The starting design is a 66-residue minibinder that lays its third strand alongside an edge strand of its target, a putative phosphoserine phosphatase 2 from Acidobacteriota, with a helix supporting it on either side.

Target sequence: MTPLFLLRHGPTSASASGAPLGRLDLSVNADGQAAWPSVKAYLQQLGIQRVLTSELQRARVHALDLGLPCLVLKDLGEQAFGEWEGLPWDQVPGAETYFQNPVLGTPPGGESFARCASRALLAVQGALDGEQSTLVLAHGGPLRAILAHFLGLGLERALDLAWQPFGLTKLEVFGPNRAVLRYHNLPLA

Starting binder: MKYALIIYELNGKPEVKILEAEDYDELFEKFQKAKEELRAKGARGIKYLQGSNMTPEELLEFLRRR

The predicted pose of the binder on its target:
């Protein structure tokens, strides 16, 4: 079985409000930057051989700082929320309707969670070699989709997975869509 | 000197280009510029590969093991 680690990026200035960021390229906030040395030190003890991340700096900067071979993949980016990006949810028109069907709901100018999941899974499937211990440092949407894929969960149940900033999940992969879940959302900070 | 690879498909053919710069911020900026130029030429599946202090040969070897 091959270890696969899934890590959600650190907190941003929008973390307290929960505003959807999507493709907005915010950095990890000051608290997250202060926590990173401890998070990095923990990750370095796990025998990780390679890293996958997105182009968004809140994931990319720390992924690259690990110093391991790191593949930056556009399709690991967070679900695009289009015109809703950066707005607190109480200012988003139609938020209540969106949350009634969040798998297929499509923000104007954005994408559904189903679309985000499809592109994230294709990117990971194309990048995993089945032999090397891999860290995916990315965002709540893509990570939920990846975890659900290996556990045989539907996308509705994927959205039920709580995942905090710097929350670490460990899988041991034994097939193209099969893994043992060792732990989920371990707080590294 | 720091190095990275830009990996893409153009006209159905996989291609790899070596990027170099004095630091990693400049390296990623060069990637973003190259990506826009390649996209205009019809390139698809554009990716970026980096590792701390890795030579072009080490990056290419990592890519071949995939």
């Amino acid at each position: 079985m091959t270890p696969l680690f899934l890590l959600r990026h650190g907190p941003t200035s929008a973390s307290a409000s929960g505003a959807p960021l999507g493709r907005l390229d915010l950095s990890v906030n000051a608290d997250g930057q202060a926590a990173w040395p401890s998070v990095k030190a923990y990750l370095q003890q796990l025998g990780i051989q390679r890293v996958l991340t997105s182009e968004l700096q809140r994931a990319r900067v720390h992924a690259l700082d690990l110093g391991l071979p790191c593949l930056v993949l556009k399709d690991l980016g967070e679900q695009a929320f289009g015109e809703w990006e950066g707005l607190p949810w109480d200012q988003v028109p139609g938020a209540e309707t969106y949350f009634q069907n969040p798998v297929l709901g499509t923000p104007p100018g954005g994408e559904s969670f189903a679309r985000c999941a499809s592109r994230a899974l294709l990117a990971v499937q194309g990048a995993l070699d089945g032999e090397q211990s891999t860290l995916v440092l990315a965002h709540g949407g893509p990570l939920r989709a990846i975890l659900a894929h290996f556990l045989g969960l539907g996308l509705e149940r994927a959205l039920d997975l709580a995942w905090q900033p710097f929350g670490l999940t460990k899988l041991e992969v034994f097939g193209p869509n099969r893994a043992v879940l060792r732990y989920h959302n371990l707080p590294l900070a | 000197m720091k190095y990275a690879l830009i990996i893409y498909e153009l006209n159905g053919k996989p291609e790899v280009k070596i990027l170099e710069a004095e630091d990693y911020d400049e390296l990623f900026e060069k990637f973003q510029k190259a990506k826009e130029e390649l996209r205009a030429k019809g390139a698809r599946g554009i990716k970026y590969l980096q590792g701390s202090n890795m030579t072009p040969e080490e990056l290419l070897e990592f890519l071949r093991r995939r």

The binder's Y48, Q50 and S52 make backbone hydrogen bonds to target V72, C70 and G67, respectively, while K47 and L49 rest on the target's L73, L71 and C70. From the first helix, F28 leans on target R60, K35 forms a salt bridge with target E55, and R39 sits near target K74. On the other side, M54 and F62 cover target P69, and the terminal R66 reaches the backbone of target G126.

Every structure and outcome here reflects how a prediction model sees the interface, and none comes from an experiment. Each variant is built on the incumbent, the best design so far, and compared with it. Substitutions always refer to the binder.

F28L+Q50Y scores far below the starting design. F28 normally lies against target R60, and Q50 touches target L64 while pairing with the target strand, but the variant cannot be placed reliably. Leucine gives up a flat aromatic face, and tyrosine may crowd the strand pairing. Either could be responsible.

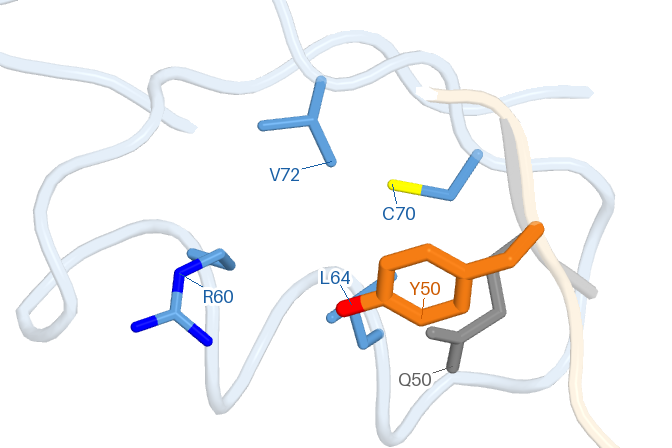
Q50Y laid onto the earlier design's pose near target R60, L64, C70 and V72, with the old side chain in gray, the new one in orange and target residues in blue. Throughout, dashed lines are the polar contacts of just the one model drawn; only those that persist from model to model count as bonds in the text.

K47L is a large predicted loss. The lysine lies against target L73, so leucine might seem a natural partner, yet no dependable binding mode emerges. Perhaps this position is exposed enough to prefer a polar side chain, or a branched one fits poorly.

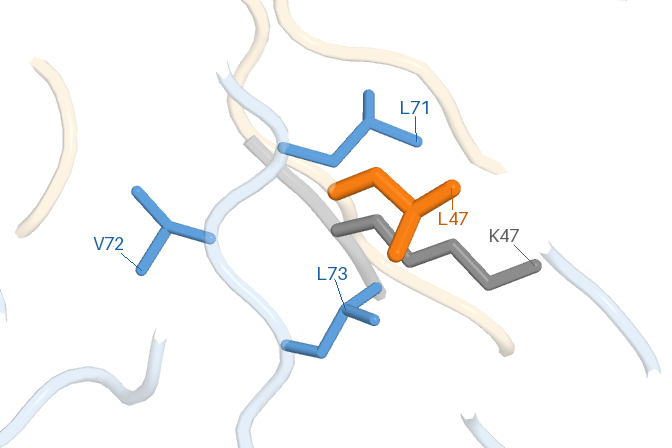
K47L beside target L71, V72 and L73.

Y48V+S52N underperforms badly in silico. Both positions hydrogen-bond through their backbones, to target V72 and G67, and the variant has no convincing pose. Those bonds remain chemically possible, which suggests that a side chain matters too, though the pair does not show which.

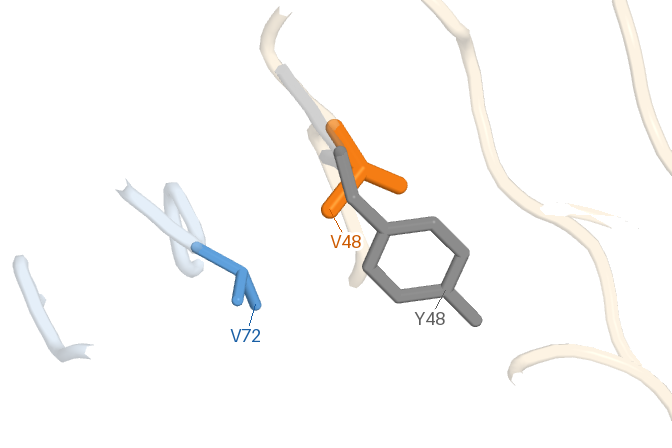
Y48V beside target V72.

F28W ranks about level with the incumbent. Tryptophan keeps the contact with target R60 and extends to target E55 and V72. There is evidently room for a larger ring, but the extra coverage brings no clear benefit here, and the starting design stays.

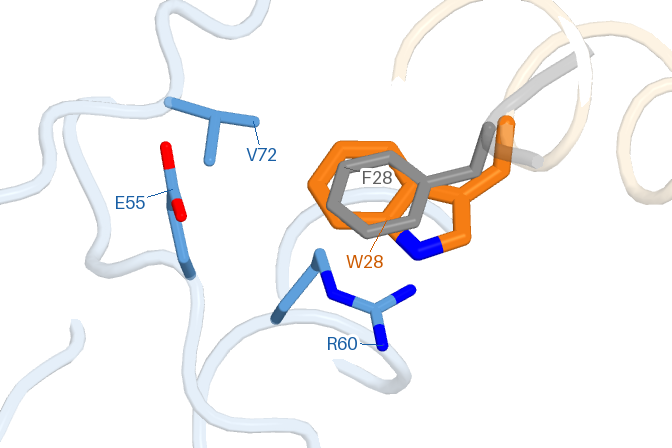
F28W with target E55, R60 and V72.

F31K+R66Y is far inferior by the score. F31 only grazes target E55, while R66 hydrogen-bonds to target G126 despite the nearby positive charge of target R50. A lysine near the glutamate and one less arginine both sound helpful, but the complex becomes uncertain. Charging a position that may belong to the binder's core could be the cost, as could losing the terminal hydrogen bond.

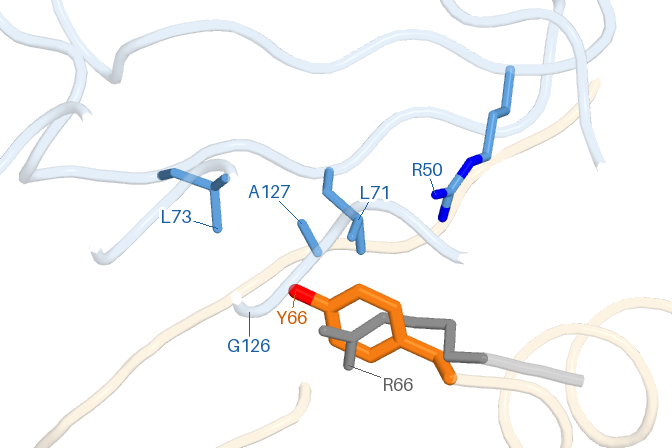
R66Y among target R50, L71, L73, G126 and A127.

F62Y ranks lower than the incumbent. The tyrosine sits on target R50 and P69 just as the phenylalanine does, so the contacts do not explain the drop. One possibility is that the added hydroxyl is partly buried without a good partner.

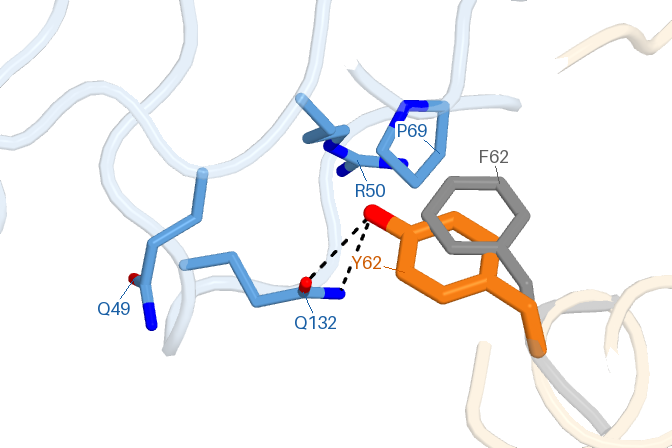
F62Y with target Q49, R50, P69 and Q132.

Y48F brings a large predicted loss. Only a hydroxyl is removed, and phenylalanine could in principle keep both the backbone bonding and the packing with target V72, yet the model no longer settles on a pose. The hydroxyl seems to matter for a reason these contacts do not reveal. This also makes Y48V a plausible contributor to the earlier loss.

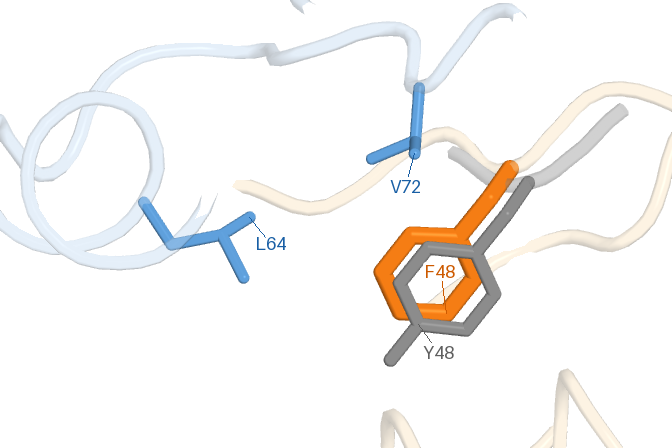
Y48F near target L64 and V72.

F62M scores well below the incumbent. The ring that covers target R50 and P69 becomes a flexible chain, and the binder has no reliable placement. Aromatic rings stack well on proline and arginine, so hydrophobicity alone is probably not enough here.

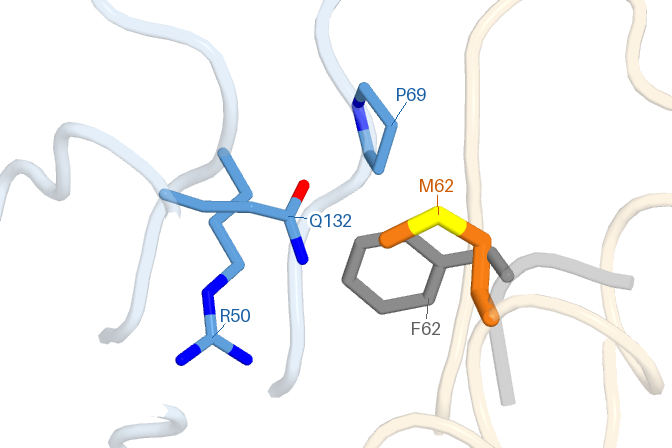
F62M near target R50, P69 and Q132.

K47S leaves the ranking essentially unchanged and is not kept. Where lysine rests on target L73, serine only brushes target L71, V72 and L73. Neither the charge nor the length of K47 appears essential, so the trouble with K47L more likely comes from what leucine adds.

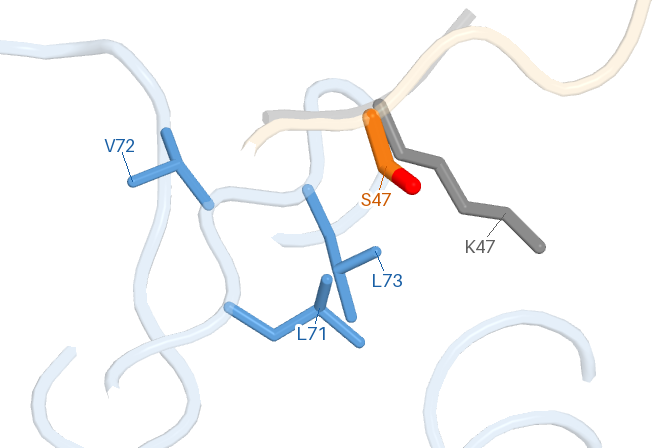
K47S beside target L71, V72 and L73.

S52E outperforms the starting design in silico and becomes the incumbent. The glutamate keeps the same backbone hydrogen bond and packing with target G67, and it forms no new salt bridge. A change in loop conformation or overall charge could be involved, but the contacts leave the gain unexplained.

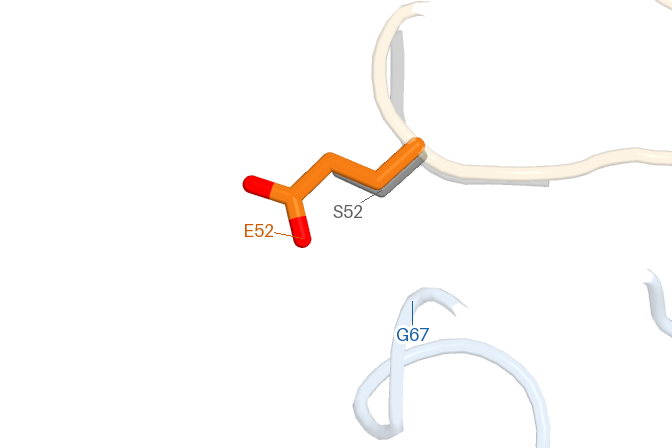
S52E beside target G67.

On this new background, F62L ranks much lower. The binder shifts, and residue 62 leaves target R50 and P69 for target Y183 and L186. The binder's L49 and M54 also lose their hold on target P69, and L49 comes off target C70. Together with the methionine result, this suggests that an aromatic ring at 62 keeps this side of the interface in position.

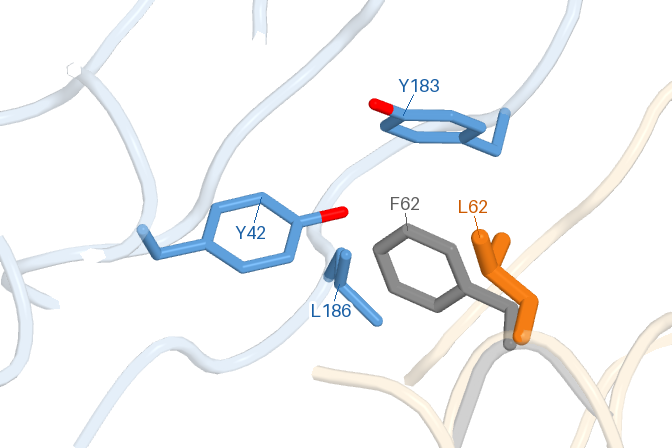
F62L with target Y42, Y183 and L186, the old binder laid onto the new pose.

K35L+L49F underperforms by a wide margin. K35 had supplied the salt bridge to target E55, and L49 had nestled against target P69, C70 and L71. The variant docks differently, with L35 on target G86 and F49 on target D25. Removing the charge pair or enlarging the strand residue could each dislodge the original pose.

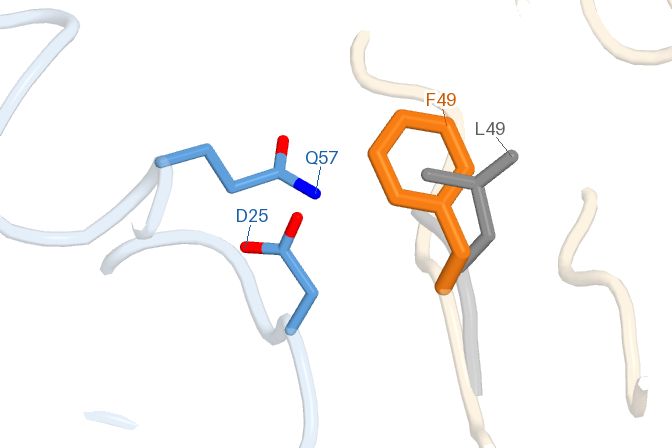
L49F with target D25 and Q57, the old binder laid onto the new pose.

F31M is far inferior to the incumbent by the score, and no trustworthy complex is predicted. Because F31 hardly reaches target E55, lost target contact is an unlikely explanation. The ring more probably braces the binder's own fold, which would also fit the result for the variant carrying F31K.

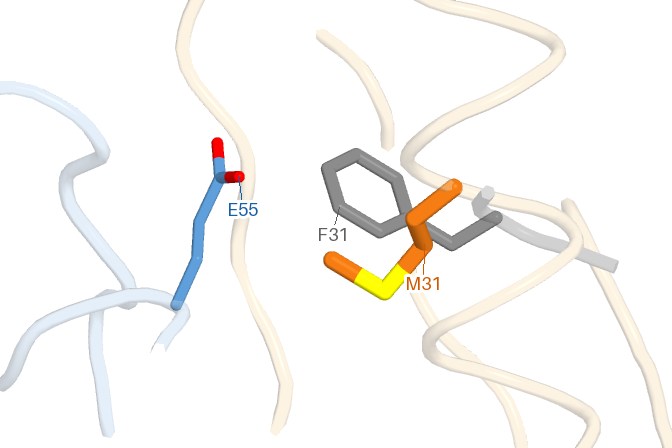
F31M near target E55.

Y48S+R66E is another steep predicted loss. It strips the ring from the residue lying on target V72 and reverses the charge of the one bonded to target G126, leaving the pose undetermined. Since even Y48F is poorly tolerated, Y48S could account for this alone, and little can be concluded about R66E.

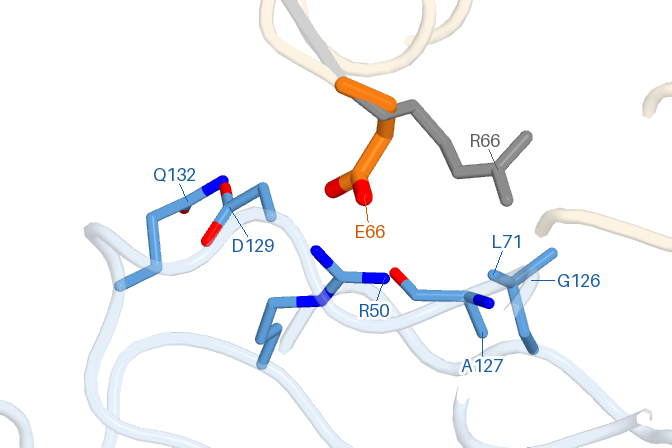
R66E laid onto the earlier design's pose, with target R50, L71, G126, A127, D129 and Q132.

L49F+E52D scores far below the incumbent. L49 fits against target P69, C70 and L71, and E52 against target G67, but the variant finds no stable placement. This is the second large drop involving L49F, which casts suspicion on bulk at 49, although the shorter acid at 52 may contribute.

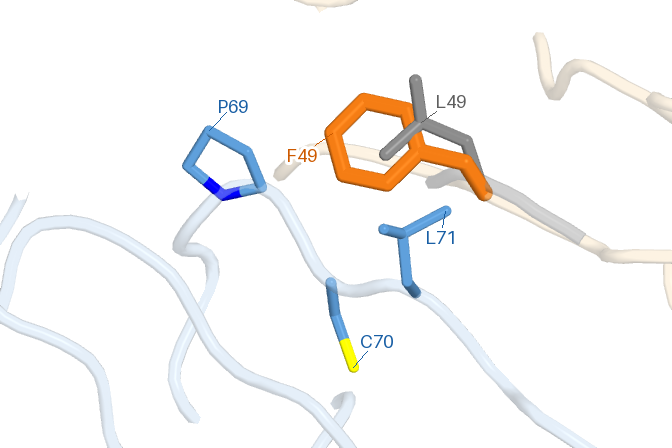
L49F laid onto the earlier design's pose, beside target P69, C70 and L71.

F28W+L63A is superior by the score and takes over as the incumbent, with S52E retained. W28 again spreads from target R60 to E55 and V72, while residue 63 has no consistent target contact as either leucine or alanine. The strand adjusts a little, with K47 picking up target L71 and L49 leaving target P69. F28W alone was neutral on the starting design, so the gain could come from L63A, from the pair, or from tryptophan working better alongside E52.

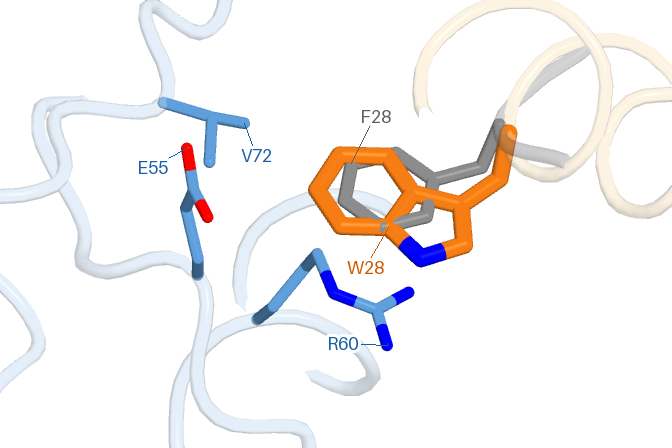
F28W with target E55, R60 and V72.

K47L+L49W ranks far lower than this incumbent. K47 had been touching target L71 and L73, and L49 target L71, and the model cannot place the variant with any assurance. K47L was already damaging alone, so the tryptophan cannot be judged separately, but added hydrophobic bulk does not rescue it.

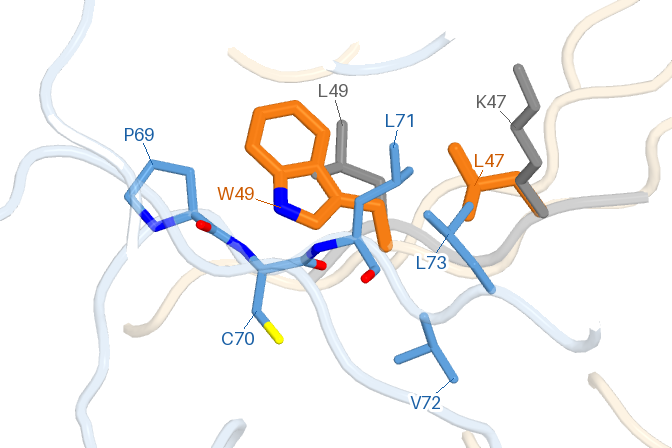
K47L+L49W laid onto the earlier design's pose, along target P69, C70, L71, V72 and L73.

R39E gives a predicted gain and is carried forward. R39 had put a positive charge close to target K74, whereas E39 makes no persistent contact with the target. The binder's K47 also lets go of target L71. The likeliest explanation is relief of charge repulsion, since no new salt bridge appears.

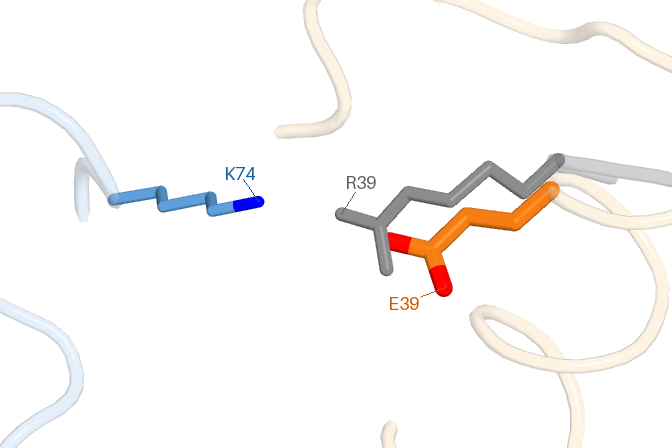
R39E near target K74.

That makes F28W+R39E+S52E+L63A the best design overall. It ranks far higher than the start, and its interface is predicted with confidence.

Final binder: MKYALIIYELNGKPEVKILEAEDYDELWEKFQKAKEELEAKGARGIKYLQGENMTPEELLEFARRR

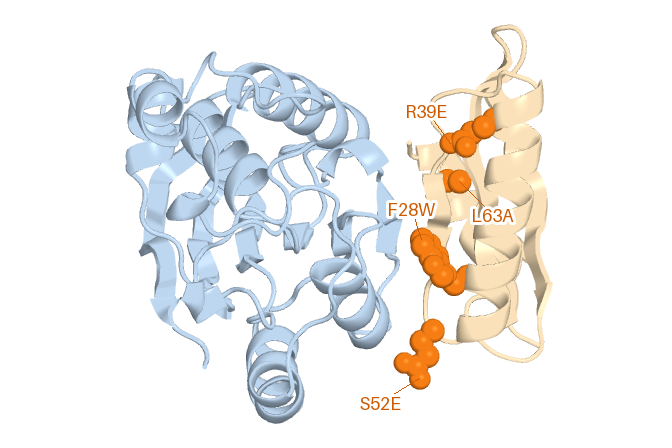
The whole final complex, with the target in pale blue, the binder in pale orange and the side chains that differ from the start as orange spheres.

For this target, the predictions favor a binder strand that pairs through its backbone with target V72, C70 and G67, using binder positions 48, 50 and 52. Position 48 wants tyrosine, hydroxyl included, and glutamate is preferred over serine at 52. L49 and Q50 are best left as they are, since every variant that enlarges them scores much lower, though always with a second substitution present. Position 47 accepts lysine or serine, both polar, but not leucine.

Around the strand, the predictions favor an aromatic ring at 28 against target R60, with tryptophan in the best design alongside A63. They favor phenylalanine at 62 over target R50 and P69, where tyrosine is inferior and methionine or leucine far more so. F31 is worth keeping, probably for the binder's own structure. The best design also retains M54 on target P69, the salt bridge from K35 to target E55, and R66 against target G126 and D129, although none is tested alone. Near target K74, glutamate is preferred to arginine at 39. The things to avoid are that like-charge pairing, replacing aromatic rings with aliphatic chains, and adding hydrophobic bulk along the strand simply because the target surface opposite is nonpolar.